The target is a HicB-like antitoxin of toxin-antitoxin system domain-containing protein from Pseudomonadota.

Target sequence: MRYPVLIEAGDERTAWGVVVPDLPGCFSAADTLEDALSAAEEAALAWIDAALDDGRSIPTPSAPQKIAAEASKDIRWILAYICIDPALLDDTIERVNISLPRRILARLDAQARAAGESRSSYIAHLAALG

Starting minibinder sequence: PKRIEFPKYNAYLELPDDVPEEVIEEVKKMTEEFLEENKDDEGTFVEVFTYKGYKFVLKGMPN

Predicted starting complex, target first:
């Protein structure tokens, strides 16, 4: 799945900036274009995670012509795309079986209790951080 | 990973455990200025940025 992005080029004093118009409030900044695009994909996933946690639907990507028309209003904007793996947008529950050493499971459960979370919620939380 | 709260703005900053305190103070100041300038914006926001070689993630939801 591809979302159009608008990029403002950086220089020696300013970072590269990226906005994702279809995900209002989703931004990234980095010293290189490649890092800014990678950070934009990470920001988009975090935005999507927050939206799904709130029970909101995920905006579909706008038509390229619409975003290109908006980009043409300012020559400083560069049109590009970021890729999001569709599996990472699927919020349906899947039951899984895992095998862990008892000592590791005990540590996981202690951490989950300290965070006020169930085992499953804590595992999901850890995966979303990173 | 560490989390720094900005309760006035219903936002928080996630950062690596190894960020020097001096860098943390600089980023906190920059973040507060950004949040104040955009306090009237509504909805979820997420920004992923690097500063002095460390990656930060700013997340917020208006009340």
């Amino acid at each position: 799945m591809r979302y159009p992005v608008l990029i403002e080029a950086g220089d020696e004093r300013t970072a590269w900036g990226v906005v994702v118009p279809d995900l209002p409030g989703c931004f990234s900044a980095a010293d290189t274009l490649e890092d800014a695009l990678s950070a934009a994909e990470e920001a988009a996933l975090a935005w999507i995670d927050a939206a799904l946690d709130d029970g909101r639907s995920i905006p579909t990507p706008s038509a390229p012509q619409k975003i290109a028309a908006e980009a043409s209003k300012d020559i400083r904007w560069i049109l590009a795309y970021i890729c999001i793996d569709p599996a990472l947008l699927d919020d349906t529950i899947e039951r899984v079986n895992i095998s862990l050493p008892r000592r590791i499971l005990a540590r996981l459960d202690a951490q989950a209790r300290a965070a006020g979370e169930s085992r499953s919620s804590y595992i999901a939380h850890l995966a979303a951080l990173g | 990973p560490k989390r720094i709260e900005f309760p006035k703005y219903n936002a928080y900053l996630e950062l690596p455990d190894d960020v020097p305190e001096e860098v943390i103070e600089e980023v906190k100041k920059m973040t507060e200025e950004f949040l104040e300038e955009n306090k009237d914006d509504e909805g979820t926001f997420v920004e992923v940025f690097t500063y002095k070689g460390y990656k930060f993630v700013l997340k917020g939801m208006p009340n």

Every structure and binding outcome described here is a computational prediction, not a measurement.

## Round 1: D41I

What happens when the binder's loop residue D41, which has no steady contact with the target, becomes isoleucine?

Predicted binding is about the same, so the starting design remains the incumbent, the best so far. I41 rests against target G25 and F27, and binder F34 also meets F27, without evident benefit.

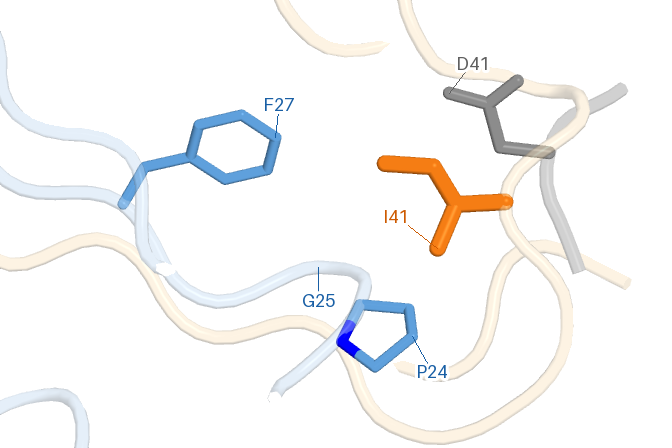
D41I, with the old side chain gray, the new one orange, and target P24, G25 and F27 blue. Dashes in these pictures mark polar contacts in a single prediction; some don't hold up in repeat predictions, and the text doesn't count them.

## Round 2: T44P

Binder loop residue T44 lies against target W47, hydrogen-bonds to it through the backbone, and also bonds to target R56. How does proline compare?

Predicted binding is stronger, and T44P is kept. P44 gives up R56 but preserves the W47 interactions and adds target A50 and A51. Its nonpolar ring probably suits this helix face, and may stiffen the loop.

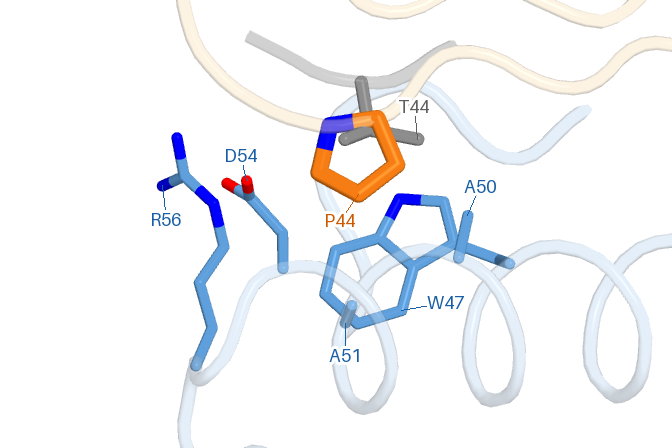
T44P beside target W47, A50, A51 and R56.

## Round 3: E47M and V57H

On the binder's third strand, E47 touches target F27; on its fourth, V57 grazes target E42. What do methionine and histidine, respectively, bring?

Predicted binding hardly changes, and neither is kept. M47 reaches target S28 as well as F27, and H57 hydrogen-bonds to target E42. That bond may only repay the cost of displacing water.

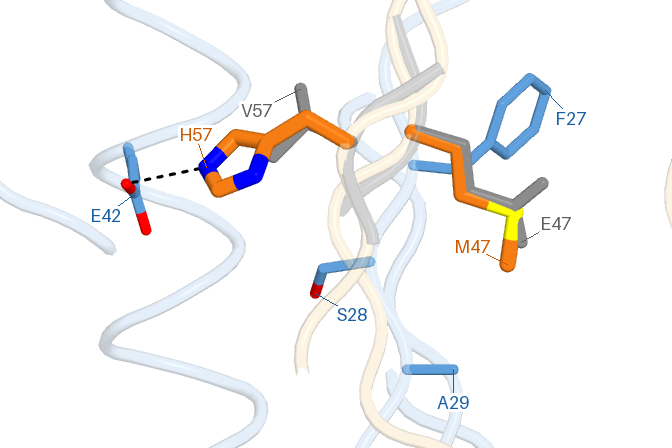
E47M and V57H with target F27, S28 and E42.

## Round 4: F45R and V46E

Binder F45 covers target G25 and F27. Its neighbor V46 pairs with their backbone and nestles against target A43, A46 and W47. What if both become charged?

Predicted binding is far weaker, and the incumbent stays. No reliable pose emerges. Burying charge against a nonpolar surface is a likely cause, though neither mutation is tested alone.

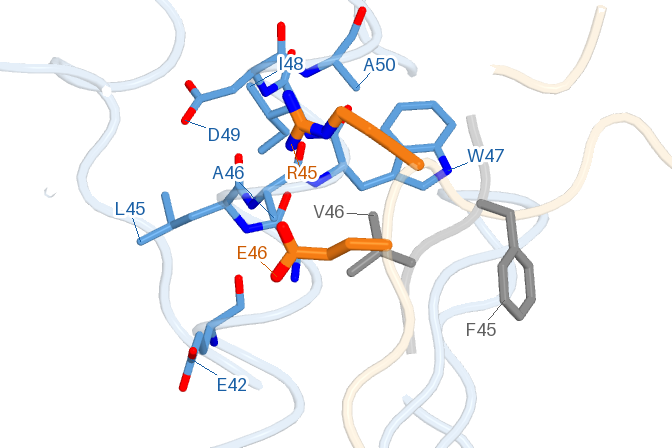
F45R and V46E, laid onto the incumbent's pose, near target A46 and W47.

## Round 5: V46I

How does isoleucine, one carbon larger, fare in place of binder V46 against target A43, A46 and W47?

It makes predicted binding much weaker and is dropped. The backbone pairing survives, but I46 loses target A43, and binder P44 loses its hold on target W47 and A50. The space seems sized for valine, so extra bulk may dislodge the adjoining loop.

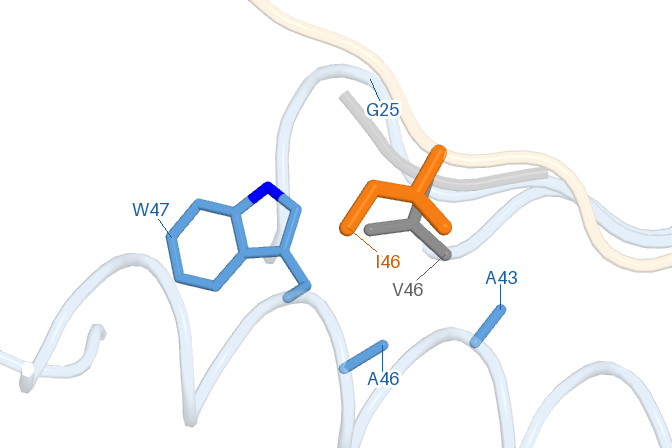
V46I among target G25, A43, A46 and W47.

## Round 6: V48T and T50W

Binder V48 pairs with the backbone of target F27 and A29 and contacts target A39, E42 and A43; binder T50 also pairs with A29. What follows from threonine at 48 and tryptophan at 50?

The pair is rejected, with far weaker predicted binding and no dependable pose. A hydroxyl in valine's largely nonpolar site could be responsible, as could tryptophan's bulk.

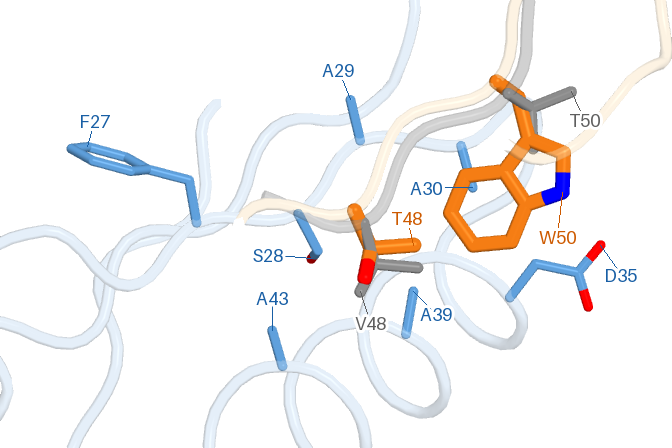
V48T and T50W, laid onto the incumbent's pose, near target A29, A39 and A43.

## Round 7: V48K

What if lysine takes binder V48's place against target A39, E42 and A43?

Predicted binding is weaker, so valine stays. The binder adopts another pose, where K48 only brushes target D31. Despite the nearby glutamate, the original site probably cannot house a long, charged side chain.

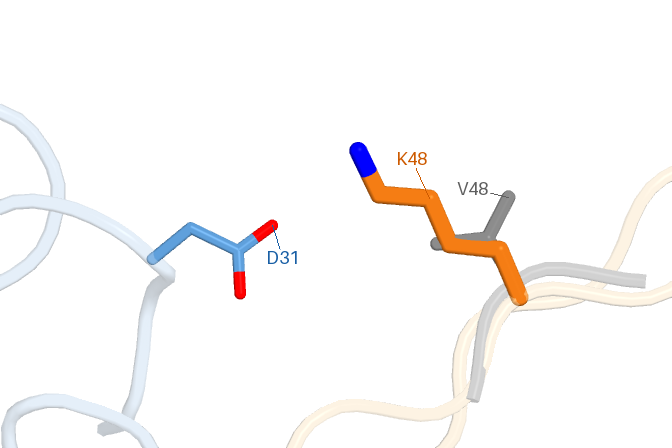
V48K near target D31, with the old binder laid onto the new pose.

## Round 8: G43W and V46M

Binder loop residue G43 just reaches target R56, while binder V46 sits against target A43, A46 and W47. What comes of enlarging both?

Much weaker predicted binding leaves the incumbent in place. The variant cannot be placed with confidence. Crowding at 46 would agree with V46I, but losing the flexible glycine may matter too.

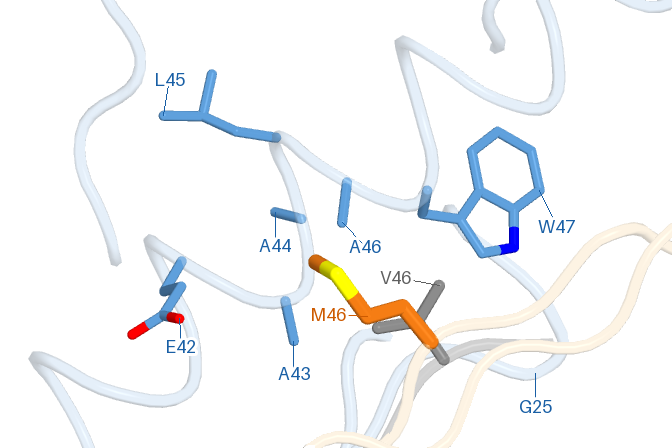
V46M, laid onto the incumbent's pose, near target A43, A46 and W47.

## Round 9: F45L

Binder F45 lies over target G25 and F27. Does exchanging it for leucine matter?

Yes: predicted binding is far stronger, and F45L joins T44P in the incumbent. L45 touches the same residues, while the binder's own E42 gains a salt bridge to target R56. Leucine may fit more comfortably, though the contacts do not fully explain so large a gain.

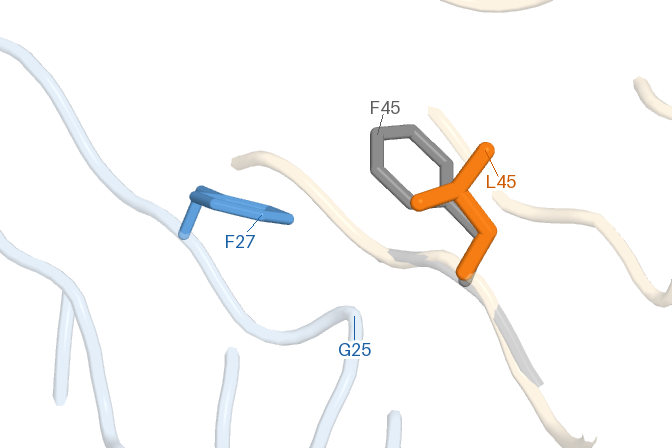
F45L against target G25 and F27.

## Round 10: F49S and V57L

Binder F49 rests on target A29, and binder V57 skims target E42. How do serine at 49 and leucine at 57 perform?

Predicted binding is far weaker, and both are discarded. S49 still meets A29, but L57 has no steady partner. Binder N38 gains target F27, while the bridge to target R56 disappears, binder L45 leaves target G25, and binder M61 leaves target A50. Together the mutations may disturb the strands supporting the interface.

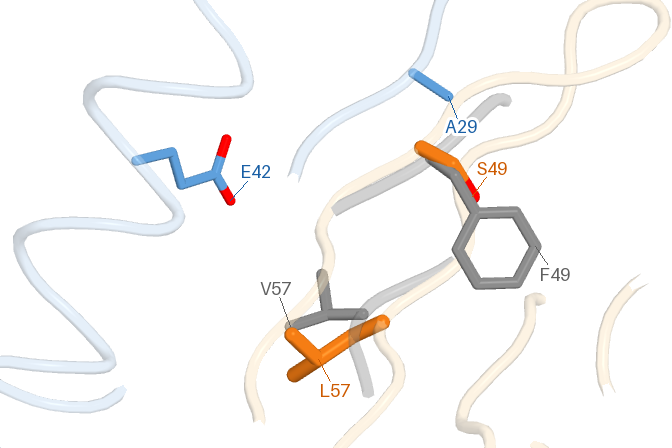
F49S and V57L with target A29 and E42.

## Round 11: P44K

What does lysine do in place of binder P44, which contacts target W47, A50 and A51?

Proline stays, because predicted binding becomes much weaker. K44 forms a salt bridge with target D54 but abandons W47 and approaches the target's positive R56. Binder E42 loses its bridge, and binder M61 loses target A50 and D54. The new charge pair apparently cannot cover these costs.

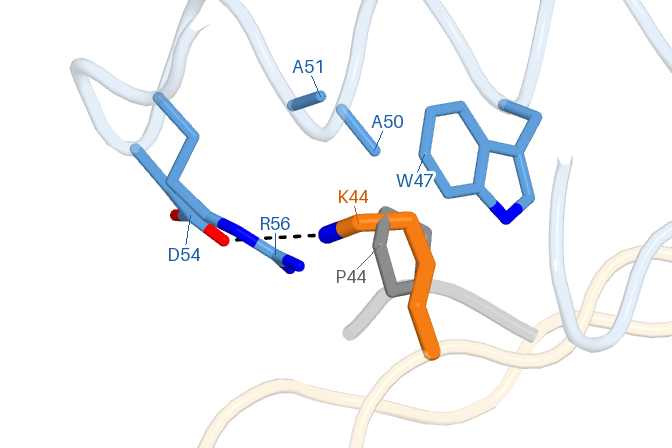
P44K beside target W47, D54 and R56.

## Round 12: V48I

Does an extra carbon make a difference where binder V48 meets target A39, E42 and A43?

Predicted binding is essentially unchanged, and the incumbent stands. I48 retains those contacts and the backbone pairing, although binder E42 loses its bridge to target R56. This site appears roomier than the one holding binder V46.

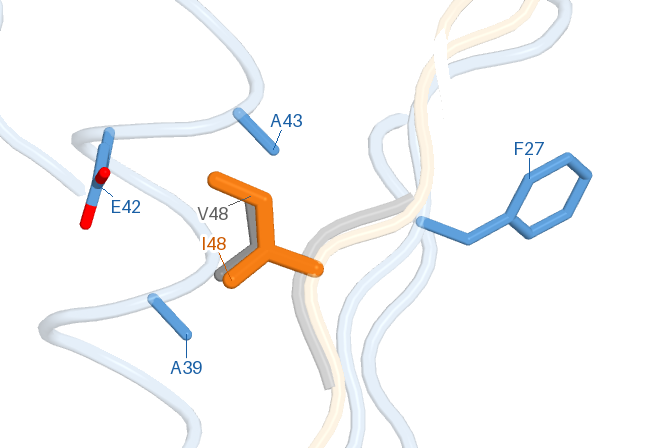
V48I among target F27, A39, E42 and A43.

## Round 13: P44K and M61Y

Binder P44 touches target W47, A50 and A51, and binder loop residue M61 leans on target A50 and D54. What if lysine at 44 comes with tyrosine at 61?

Predicted binding is far weaker, and neither is adopted. K44 again pairs with D54, loses W47 and lies near target R56, whose bridge to binder E42 breaks. Y61 scarcely reaches D54. The lysine's liabilities seem to persist.

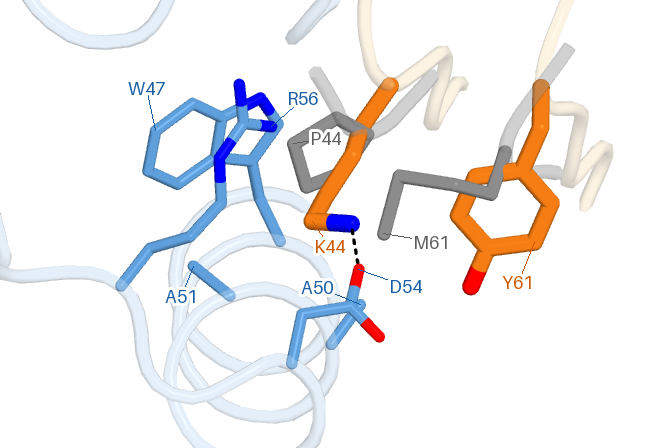
P44K and M61Y with target W47, A50, D54 and R56.

## Round 14: D41I and V57M

Binder D41 lacks a steady target partner, and binder V57 only grazes target E42. What happens with isoleucine at 41 and methionine at 57?

The pair gives stronger predicted binding, and both carry forward. I41 meets target G25, M57 lies along target E42 and A46, and binder N38 gains target F27, though the bridge to target R56 goes. Broader nonpolar contact probably helps. D41I alone made little difference, which hints at methionine's reach, but that was on an earlier design.

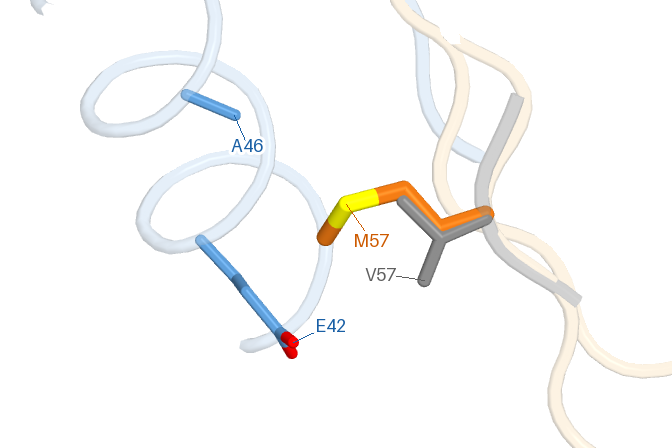
V57M beside target E42 and A46.

## Round 15: T50W and M57H

Binder T50 pairs with target A29's backbone, and binder M57 spans target E42 and A46. How do tryptophan at 50 and histidine at 57 compare?

Predicted binding stays about level, so the incumbent remains. W50 keeps the pairing and adds target A30; H57 trades methionine's packing for a hydrogen bond to target E42. The effects may be small or may cancel. Tryptophan's tolerance here casts suspicion on V48T in round 6.

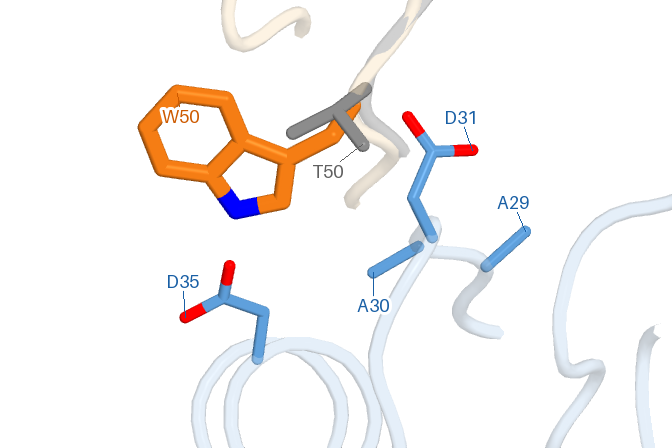
T50W near target A29, A30, D31 and D35.

## Round 16: P44F

What if an aromatic ring replaces binder P44 against target W47, A50 and A51?

Predicted binding is much weaker, and proline is retained. No convincing pose is found. Being nonpolar seems insufficient here; compactness or proline's backbone shape probably matters too.

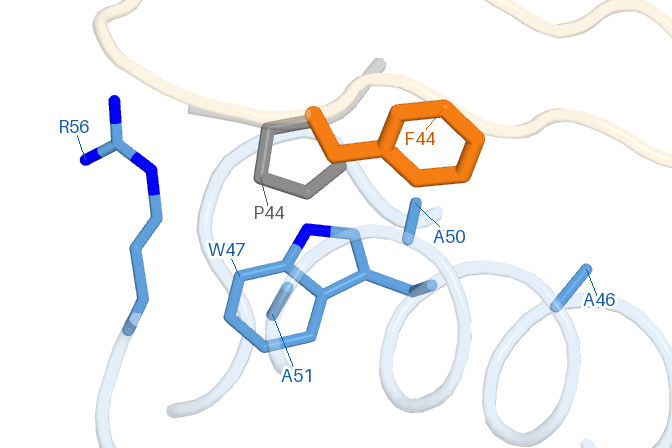
P44F, laid onto the incumbent's pose, near target W47, A50 and A51.

## Round 17: N38L and F49H

Binder helix residue N38 touches target F27, and binder F49 touches target A29. What results from leucine at 38 and histidine at 49?

The variant is set aside with far weaker predicted binding. The pose changes, putting L38 against target P64 and Y81, and H49 against target C83. As in round 10, a polar replacement for F49 may undermine the interface, but neither round isolates it.

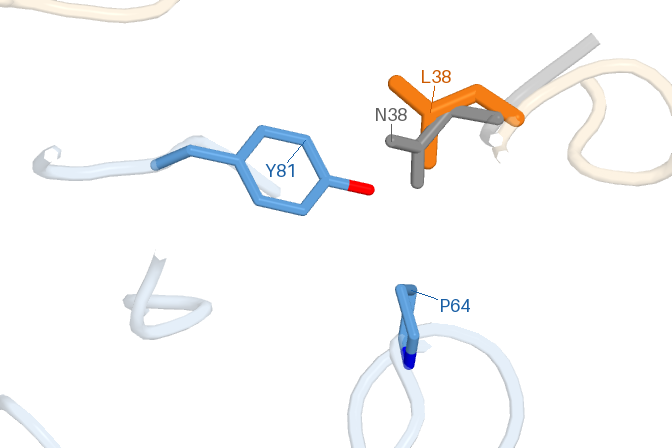
N38L near target P64 and Y81, with the old binder laid onto the new pose.

## Round 18: G43I

Binder G43 makes only glancing contact with target R56. What does an isoleucine side chain change?

Predicted binding is weaker, and glycine stays. The binder settles differently, with I43 against target A68, W77 and L79. The original loop shape may depend on glycine's small size or flexibility.

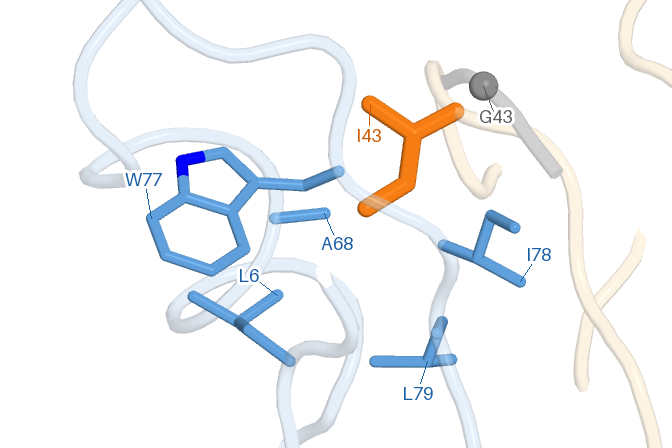
G43I near target A68, W77 and L79, with the old binder laid onto the new pose.

## What does this target want from a binder?

The best design overall carries D41I, T44P, F45L and V57M, and its predicted binding is far stronger than the start's, with a confidently modelled interface.

Final sequence: PKRIEFPKYNAYLELPDDVPEEVIEEVKKMTEEFLEENKDIEGPLVEVFTYKGYKFMLKGMPN

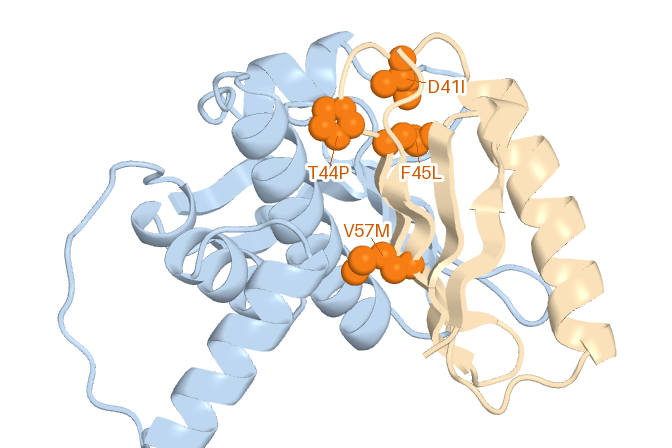
The final complex, with the target pale blue, the binder pale orange, and side chains that differ from the start as orange spheres.

The predictions favor a binder strand whose positions 46, 48 and 50 pair with the backbone of target G25, F27 and A29. The side chains facing the target's alanine-rich helix do best compact and nonpolar: valine at 46, and valine or isoleucine at 48. Proline is preferred at 44, against target W47, A50 and A51, and leucine at 45, over target G25 and F27.

Around this core, the best model places binder F34, N38 and E47 on target F27, binder I41 on target G25, and binder F49 on target A29. Binder M57 and M61 lie along the target helix, and binder K55 forms a salt bridge with target E42.

The predictions disfavor extra bulk at binder positions 43 and 46, lysine at 44 or 48, and phenylalanine at 44. Less certainly, since the mutations came in pairs, they also disfavor charge at 45 and 46 and polar residues at 48 and 49. Added contacts at the edges often change little, while a close fit in the core appears to matter most.